The target was the D-Ala-D-Ala dipeptidase from Corynebacterium.

Target sequence: MPRNMYARASVVKRLEEAQKQLPEGLDLFILDTWRTLAFQEELGEIYLDEDPELRPGSVASTSDTDIDPPHTTGGAVDLTLSYKGIGLPLGTDFDSFDDLAESNYFESIPPEADPYQLLIRDLRRLLSMVLIQQEFAPYLQEWWHFSYGDQRWAAQYGHNSSLFSMIRQ

Starting minibinder sequence: MESSTDSSSKEFTFDGYRIKIILERDGNIRTYDLYFIDEDGEVTELILRVTDENGRIKVEVLQ

Predicted structure:
Amino acid sequence: MPRNMYARASVVKRLEEAQKQLPEGLDLFILDTWRTLAFQEELGEIYLDEDPELRPGSVASTSDTDIDPPHTTGGAVDLTLSYKGIGLPLGTDFDSFDDLAESNYFESIPPEADPYQLLIRDLRRLLSMVLIQQEFAPYLQEWWHFSYGDQRWAAQYGHNSSLFSMIRQ
Amino acid sequence: MESSTDSSSKEFTFDGYRIKIILERDGNIRTYDLYFIDEDGEVTELILRVTDENGRIKVEVLQ
């Protein structure tokens, strides 16, 4: 079922600043934003049913009351790069859970790799650079996932606590 | 000794568009030119150029 995309106002402003850092003609393309707790639980069940051997942390836990799933806070976004409305190839489909989805997978490829693999690496570097400059926290397991003000962000940047908690309802 | 340059290319279809990447290597510099191409394989539009020099990435939109 399609659903509206929402994010915290400060996240939107930071995405706008990151967009300004991209060369003219390139845009951030938003794949996903806020999720309800119920939807996050559904995704976890669906993904584990499809691959019971998913790596730890591939789907954020919804049963740990000390951990808010990042997308439930309104601080997380899944995004890619586009040119004139056409998504660029950053190496996997959205919500892929294999090793290719790891944000640093293409950092270890040989320098003689084919041009497509090298381009994927460099586009991922560009995406992460503009988001990290706006203090988003990257997520190693998902090249497309960045968050601000959540628990991962607090750990990444040495804050004592998150800015945002789960948005209920 | 003359500098070593190396060129390779790859064509693919992405999101319904035909795209060609031309990669040129000149020492520690790699340059990717991405083009839209038509059904005859002819370049119709340069999309962007990515340059990697010793890990420093620069992106240029040439239109």

Nothing was measured in the laboratory: all structures and effects on binding were computational predictions.

In the first round, changing binder valine 50 to proline was predicted to be harmful. Neither version could be placed reliably on the target, so contacts offered no explanation. Proline lacks a backbone amide hydrogen and may have disturbed the fourth strand, where this residue lay. The starting design remained the template.

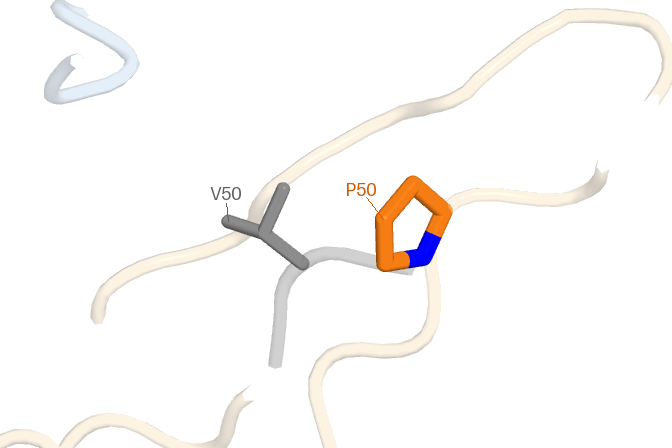
Valine 50 to proline, with the old binder laid onto the new pose, the old side chain gray, the new one orange, and no target residue (blue in these close-ups) near enough to draw. Here and below, any dashes link polar atoms that lie close in one sampled model; some don't hold up in repeat predictions, and the text doesn't count them.

Mutating valine 61 to glutamine, in the binder's fifth strand, increased predicted affinity. Where there had been no reliable pose, Gln61 now lay against target Tyr83, hydrogen-bonded to it through the binder backbone, and also hydrogen-bonded to target Lys84. A longer, polar side chain plausibly suited this loop better than valine. The mutant became the template.

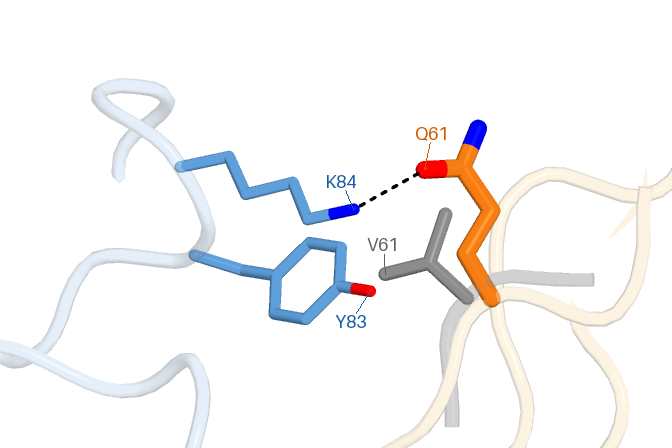
Valine 61 to glutamine near target Tyr83 and Lys84, with the old binder laid onto the new pose.

The mutation of leucine 23 to isoleucine ranked far lower and was discarded. Leu23, in the binder's second strand, had rested on the helical target residue Pro115, whereas the mutant had no dependable pose. Since the two side chains are isomers, shape was the likely cause.

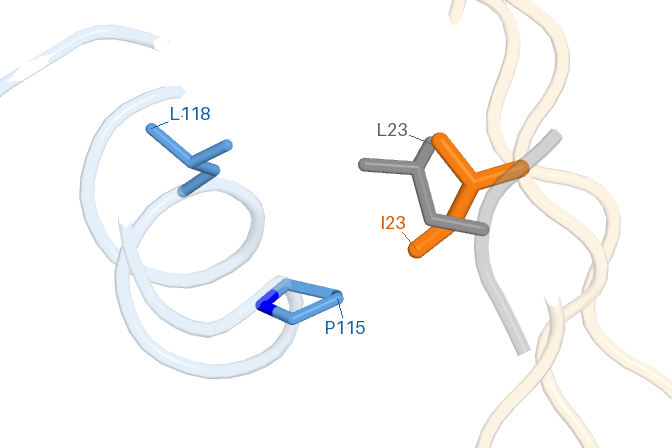
Leucine 23 to isoleucine beside target Pro115 and Leu118.

Round four, phenylalanine 12 to leucine in the first strand, was predicted to be harmless. Both side chains packed against target Tyr116, suggesting that an aromatic ring was unnecessary. Elsewhere, binder Tyr32 and Ile47 gained contacts while binder Ile57, Val59 and Gln61 lost some. With no net benefit, the template was unchanged.

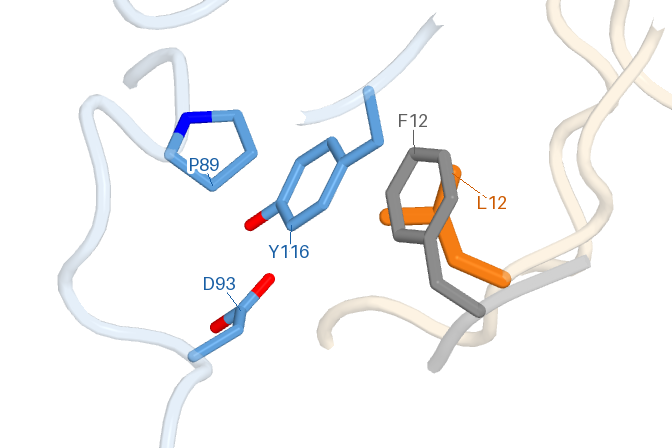
Phenylalanine 12 to leucine, shown with target Pro89, Asp93 and Tyr116.

Changing glutamate 2 to aspartate was also predicted to be tolerated, and was not kept. Neither acid in this binder loop touched the target consistently. Binder Lys10 gained packing against target Tyr116, without apparent advantage.

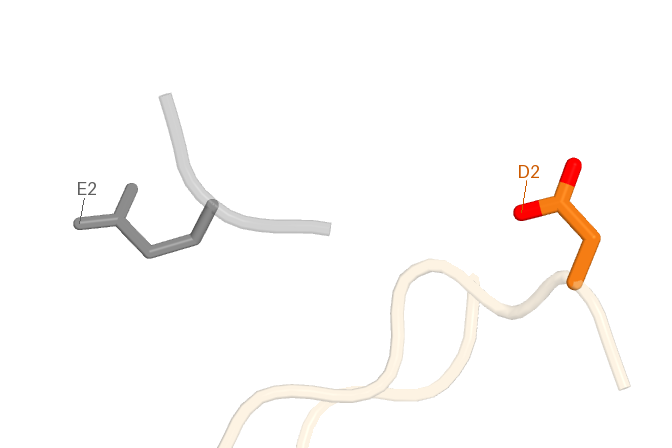
Glutamate 2 to aspartate, with the old binder laid onto the new pose and no target residue near enough to draw.

With aspartate 52 changed to valine, the design was expected to be a stronger binder. Asp52, in the fourth strand, had placed its negative charge near target Asp122; valine packed against that residue instead, presumably relieving the repulsion. Binder Tyr32 also gained a hydrogen bond to the backbone of target Leu118, while binder Gln61 exchanged its packing and backbone bond with target Tyr83 for a side-chain hydrogen bond. Val52 entered the template.

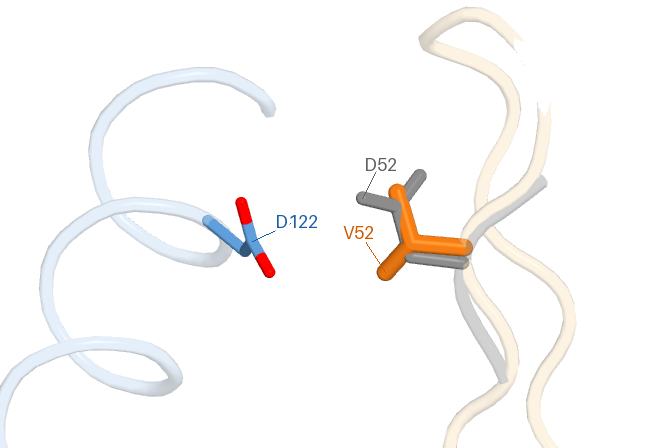
Aspartate 52 to valine next to target Asp122.

Predicted affinity decreased when arginine 30, in the third strand, was mutated to glutamine. The arginine had formed a salt bridge with target Asp122, despite lying near the positive charges of target Arg121 and Arg125. Glutamine only grazed Arg121 and Asp122, and binder Tyr32 lost its bond to the target Leu118 backbone, though it gained packing on target Pro115. The salt bridge apparently outweighed the nearby repulsion, and Arg30 stayed.

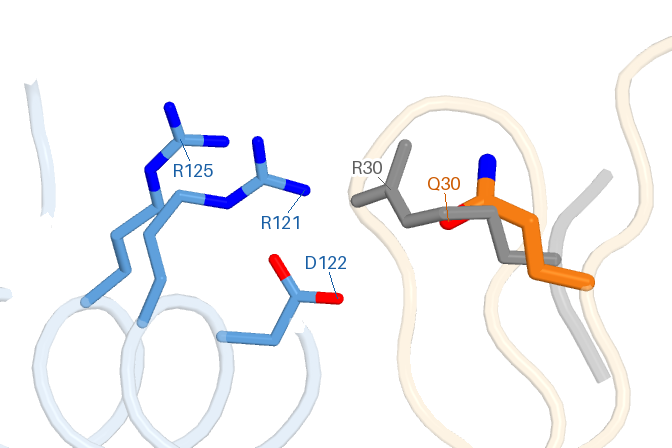
Arginine 30 to glutamine among target Arg121, Asp122 and Arg125.

In round eight, tyrosine 32 to tryptophan was predicted to be highly damaging. From the binder's third strand, Tyr32 had packed against target Leu118, Leu119 and Asp122 and hydrogen-bonded to both Asp122 and the Leu118 backbone. The mutant could not be placed with confidence, perhaps because the larger ring, with no hydroxyl, could not reproduce that fit. The template kept its tyrosine.

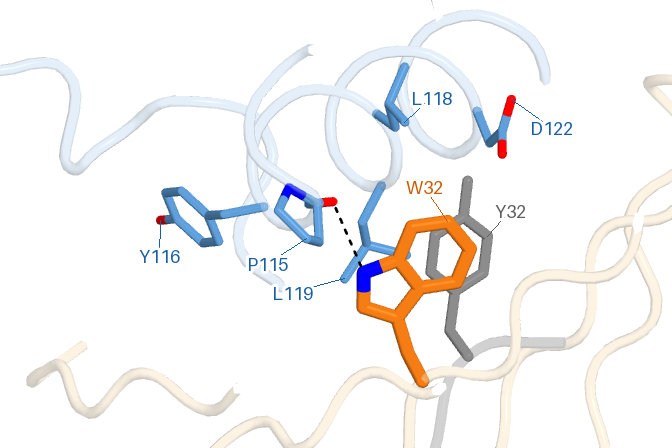
Tyrosine 32 to tryptophan, with target Pro115, Tyr116, Leu118, Leu119 and Asp122.

Mutating leucine 23 to valine gave a design expected to be a much weaker binder, and it was set aside. Valine still packed on target Pro115; binder Ser8 lost its contact with that proline, and binder Gln61 regained packing on target Tyr83. These shifts hardly explained so large a drop. Valine and isoleucine both branch at the beta carbon, however, so the position may have needed leucine's more distant branch.

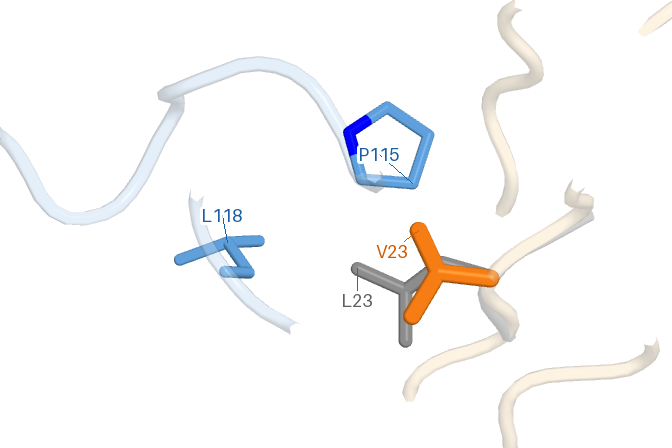
Leucine 23 to valine beside target Pro115 and Leu118.

The mutation of isoleucine 47 to glycine, in a binder loop, was predicted to be advantageous. Isoleucine had made only glancing contact with target Tyr83, whereas glycine hydrogen-bonded to it through the backbone. Binder Phe12, Tyr17 and Leu46 gained packing on target Pro89, Ile86 and Lys84, respectively, although binder Val50 lost contact with target Leu119 and binder Gln61 lost its bond to Tyr83. Glycine's small size and flexibility may have let the binder settle against this target loop. The mutation was carried forward.

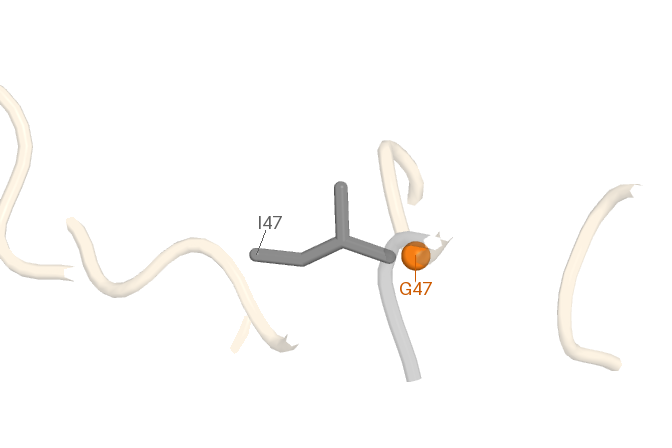
Isoleucine 47 to glycine, with no target residue near enough to draw.

Changing leucine 48 to methionine, in the fourth strand, left predicted affinity about the same. Methionine preserved the packing on target Tyr83 and also reached target Leu88. Either nonpolar side chain seemed adequate, and the template retained leucine.

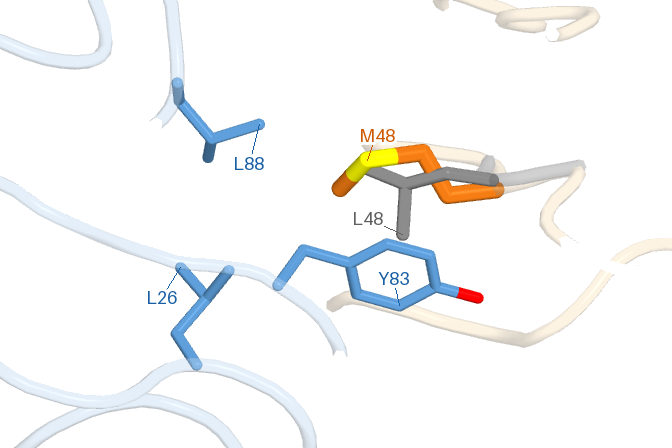
Leucine 48 to methionine near target Leu26, Tyr83 and Leu88.

Round twelve, phenylalanine 14 to alanine, was predicted to be tolerated but was not adopted. The ring, on the binder's first strand, had covered target Leu88 and Pro89, while alanine made no lasting contact. New interactions may have compensated: binder Asp15 packed on target Ile86 and hydrogen-bonded to the backbone of target Gly87, and binder Phe36 met target Tyr83.

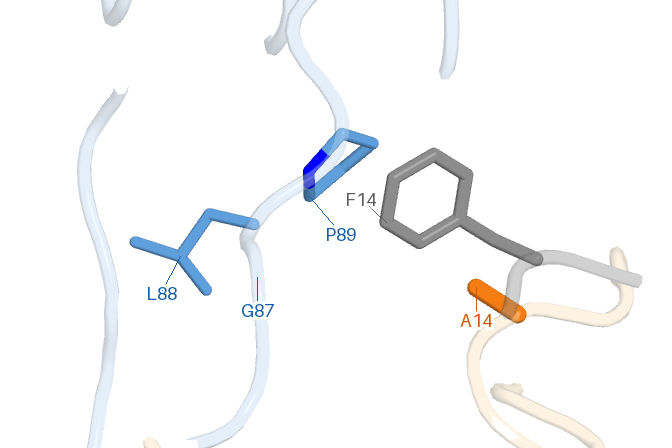
Phenylalanine 14 to alanine, shown with target Gly87, Leu88 and Pro89.

The design with tyrosine 32 mutated to asparagine ranked far lower and was dropped. Asparagine merely brushed target Pro115 and Leu119, losing the tyrosine's packing and hydrogen bonds. Renewed contact between binder Val50 and target Leu119 did not make up for this, nor did the separation of binder Arg30 from target Arg125. Together with the tryptophan result, this suggested that neither bulk nor polarity sufficed without tyrosine's geometry.

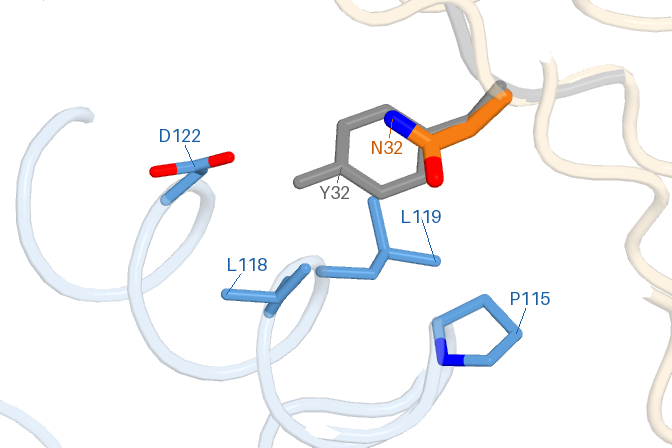
Tyrosine 32 to asparagine, with target Pro115, Leu118, Leu119 and Asp122.

Mutating phenylalanine 12 to valine was predicted to be helpful, and the mutant became the template. Phenylalanine had by then been touching both Pro89 and Tyr116 of the target; valine touched only Tyr116, so added contacts did not explain the gain. Given that leucine had been neutral on an earlier template, valine's compactness or its preference for strands may have mattered.

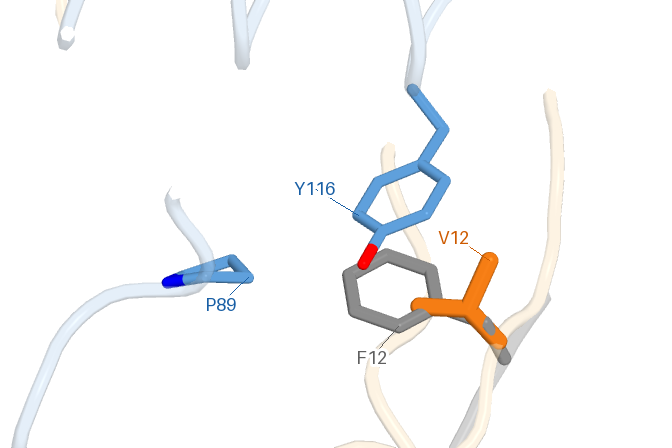
Phenylalanine 12 to valine near target Pro89 and Tyr116.

Changing the new valine 12 to tyrosine decreased predicted affinity, so valine stayed. Tyrosine packed on target Pro89 as well as Tyr116, but binder Phe14 shifted from target Leu88 and Pro89 to Gly87. Binder Lys10 and Phe36 gained packing on target Tyr116 and Tyr83, respectively. As with phenylalanine, reaching Pro89 brought no advantage, consistent with a preference for a small side chain.

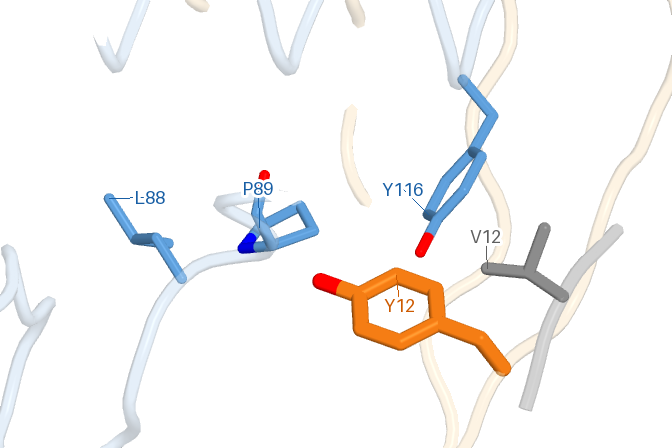
Valine 12 to tyrosine, shown with target Leu88, Pro89 and Tyr116.

In round sixteen, isoleucine 57 to methionine was predicted to be harmless. Isoleucine, in the binder's fifth strand, had packed on target Pro23 and Leu126, and methionine extended this to target Asp122 and Leu123. The wider reach, perhaps offset by the cost of ordering a flexible chain, brought no gain, and the template was unchanged.

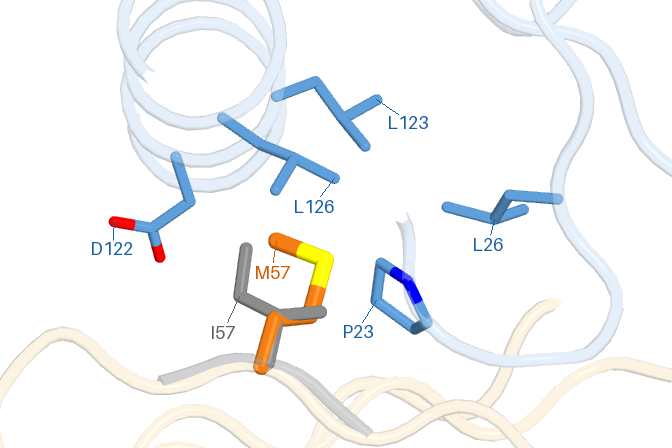
Isoleucine 57 to methionine among target Pro23, Leu26, Asp122, Leu123 and Leu126.

The mutation of isoleucine 21 to threonine was predicted to be harmful and was not kept. From the binder's second strand, isoleucine had packed against target Pro115, Tyr116 and Leu119; threonine retained only Pro115. Binder Lys10 also lost its salt bridge with target Asp114, while gaining packing on Tyr116. The smaller, more polar side chain probably covered this hydrophobic patch poorly.

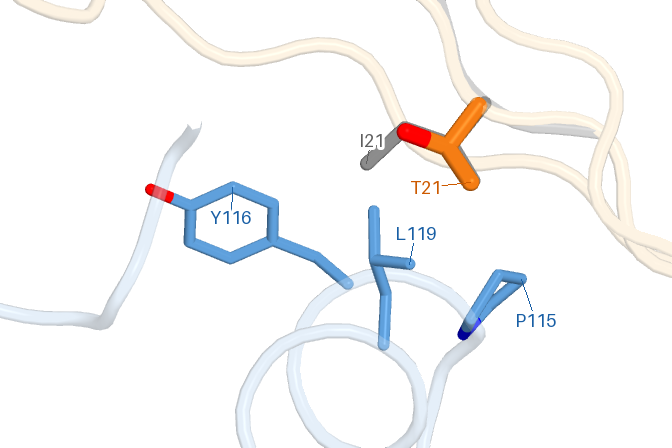
Isoleucine 21 to threonine against target Pro115, Tyr116 and Leu119.

The best design overall combined valine 61 to glutamine, aspartate 52 to valine, isoleucine 47 to glycine and phenylalanine 12 to valine. It ranked far higher than the starting design and had a confidently predicted interface.

Final sequence: MESSTDSSSKEVTFDGYRIKIILERDGNIRTYDLYFIDEDGEVTELGLRVTVENGRIKVEQLQ

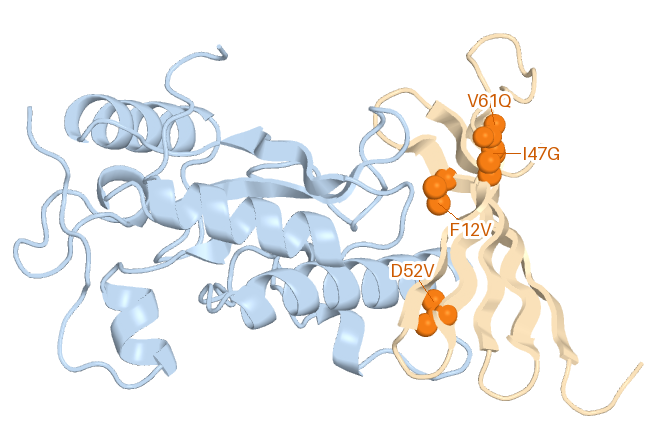
The final complex, with the target pale blue, the binder pale orange and the side chains that differ from the start as orange spheres.

The predictions favored a binder whose strands covered the target's helical surface from Pro115 to Leu126. The most sensitive binder positions were Tyr32, with its ring on target Leu118 and Leu119 and its hydrogen bonds to the Leu118 backbone and Asp122, and Leu23, which rested on target Pro115. Beside them, a sizeable hydrophobic residue was preferred at binder position 21 and a compact valine at 12. Target Asp122 was best met by a positive partner, binder Arg30, and an uncharged neighbor, binder Val52. Along the target loop containing Tyr83 and Lys84, the predictions favored glycine at binder position 47 and a hydrogen-bonding glutamine at 61. Binder positions 2, 14, 48 and 57 tolerated the substitutions tried, and extra contacts alone did not ensure a higher rank.

The predictions argued against tryptophan or asparagine at binder position 32, beta-branching at 23, threonine at 21, an aromatic ring in place of valine at 12, loss of the positive charge at 30, an acid at 52 and, on the evidence of unreliable poses only, proline at 50.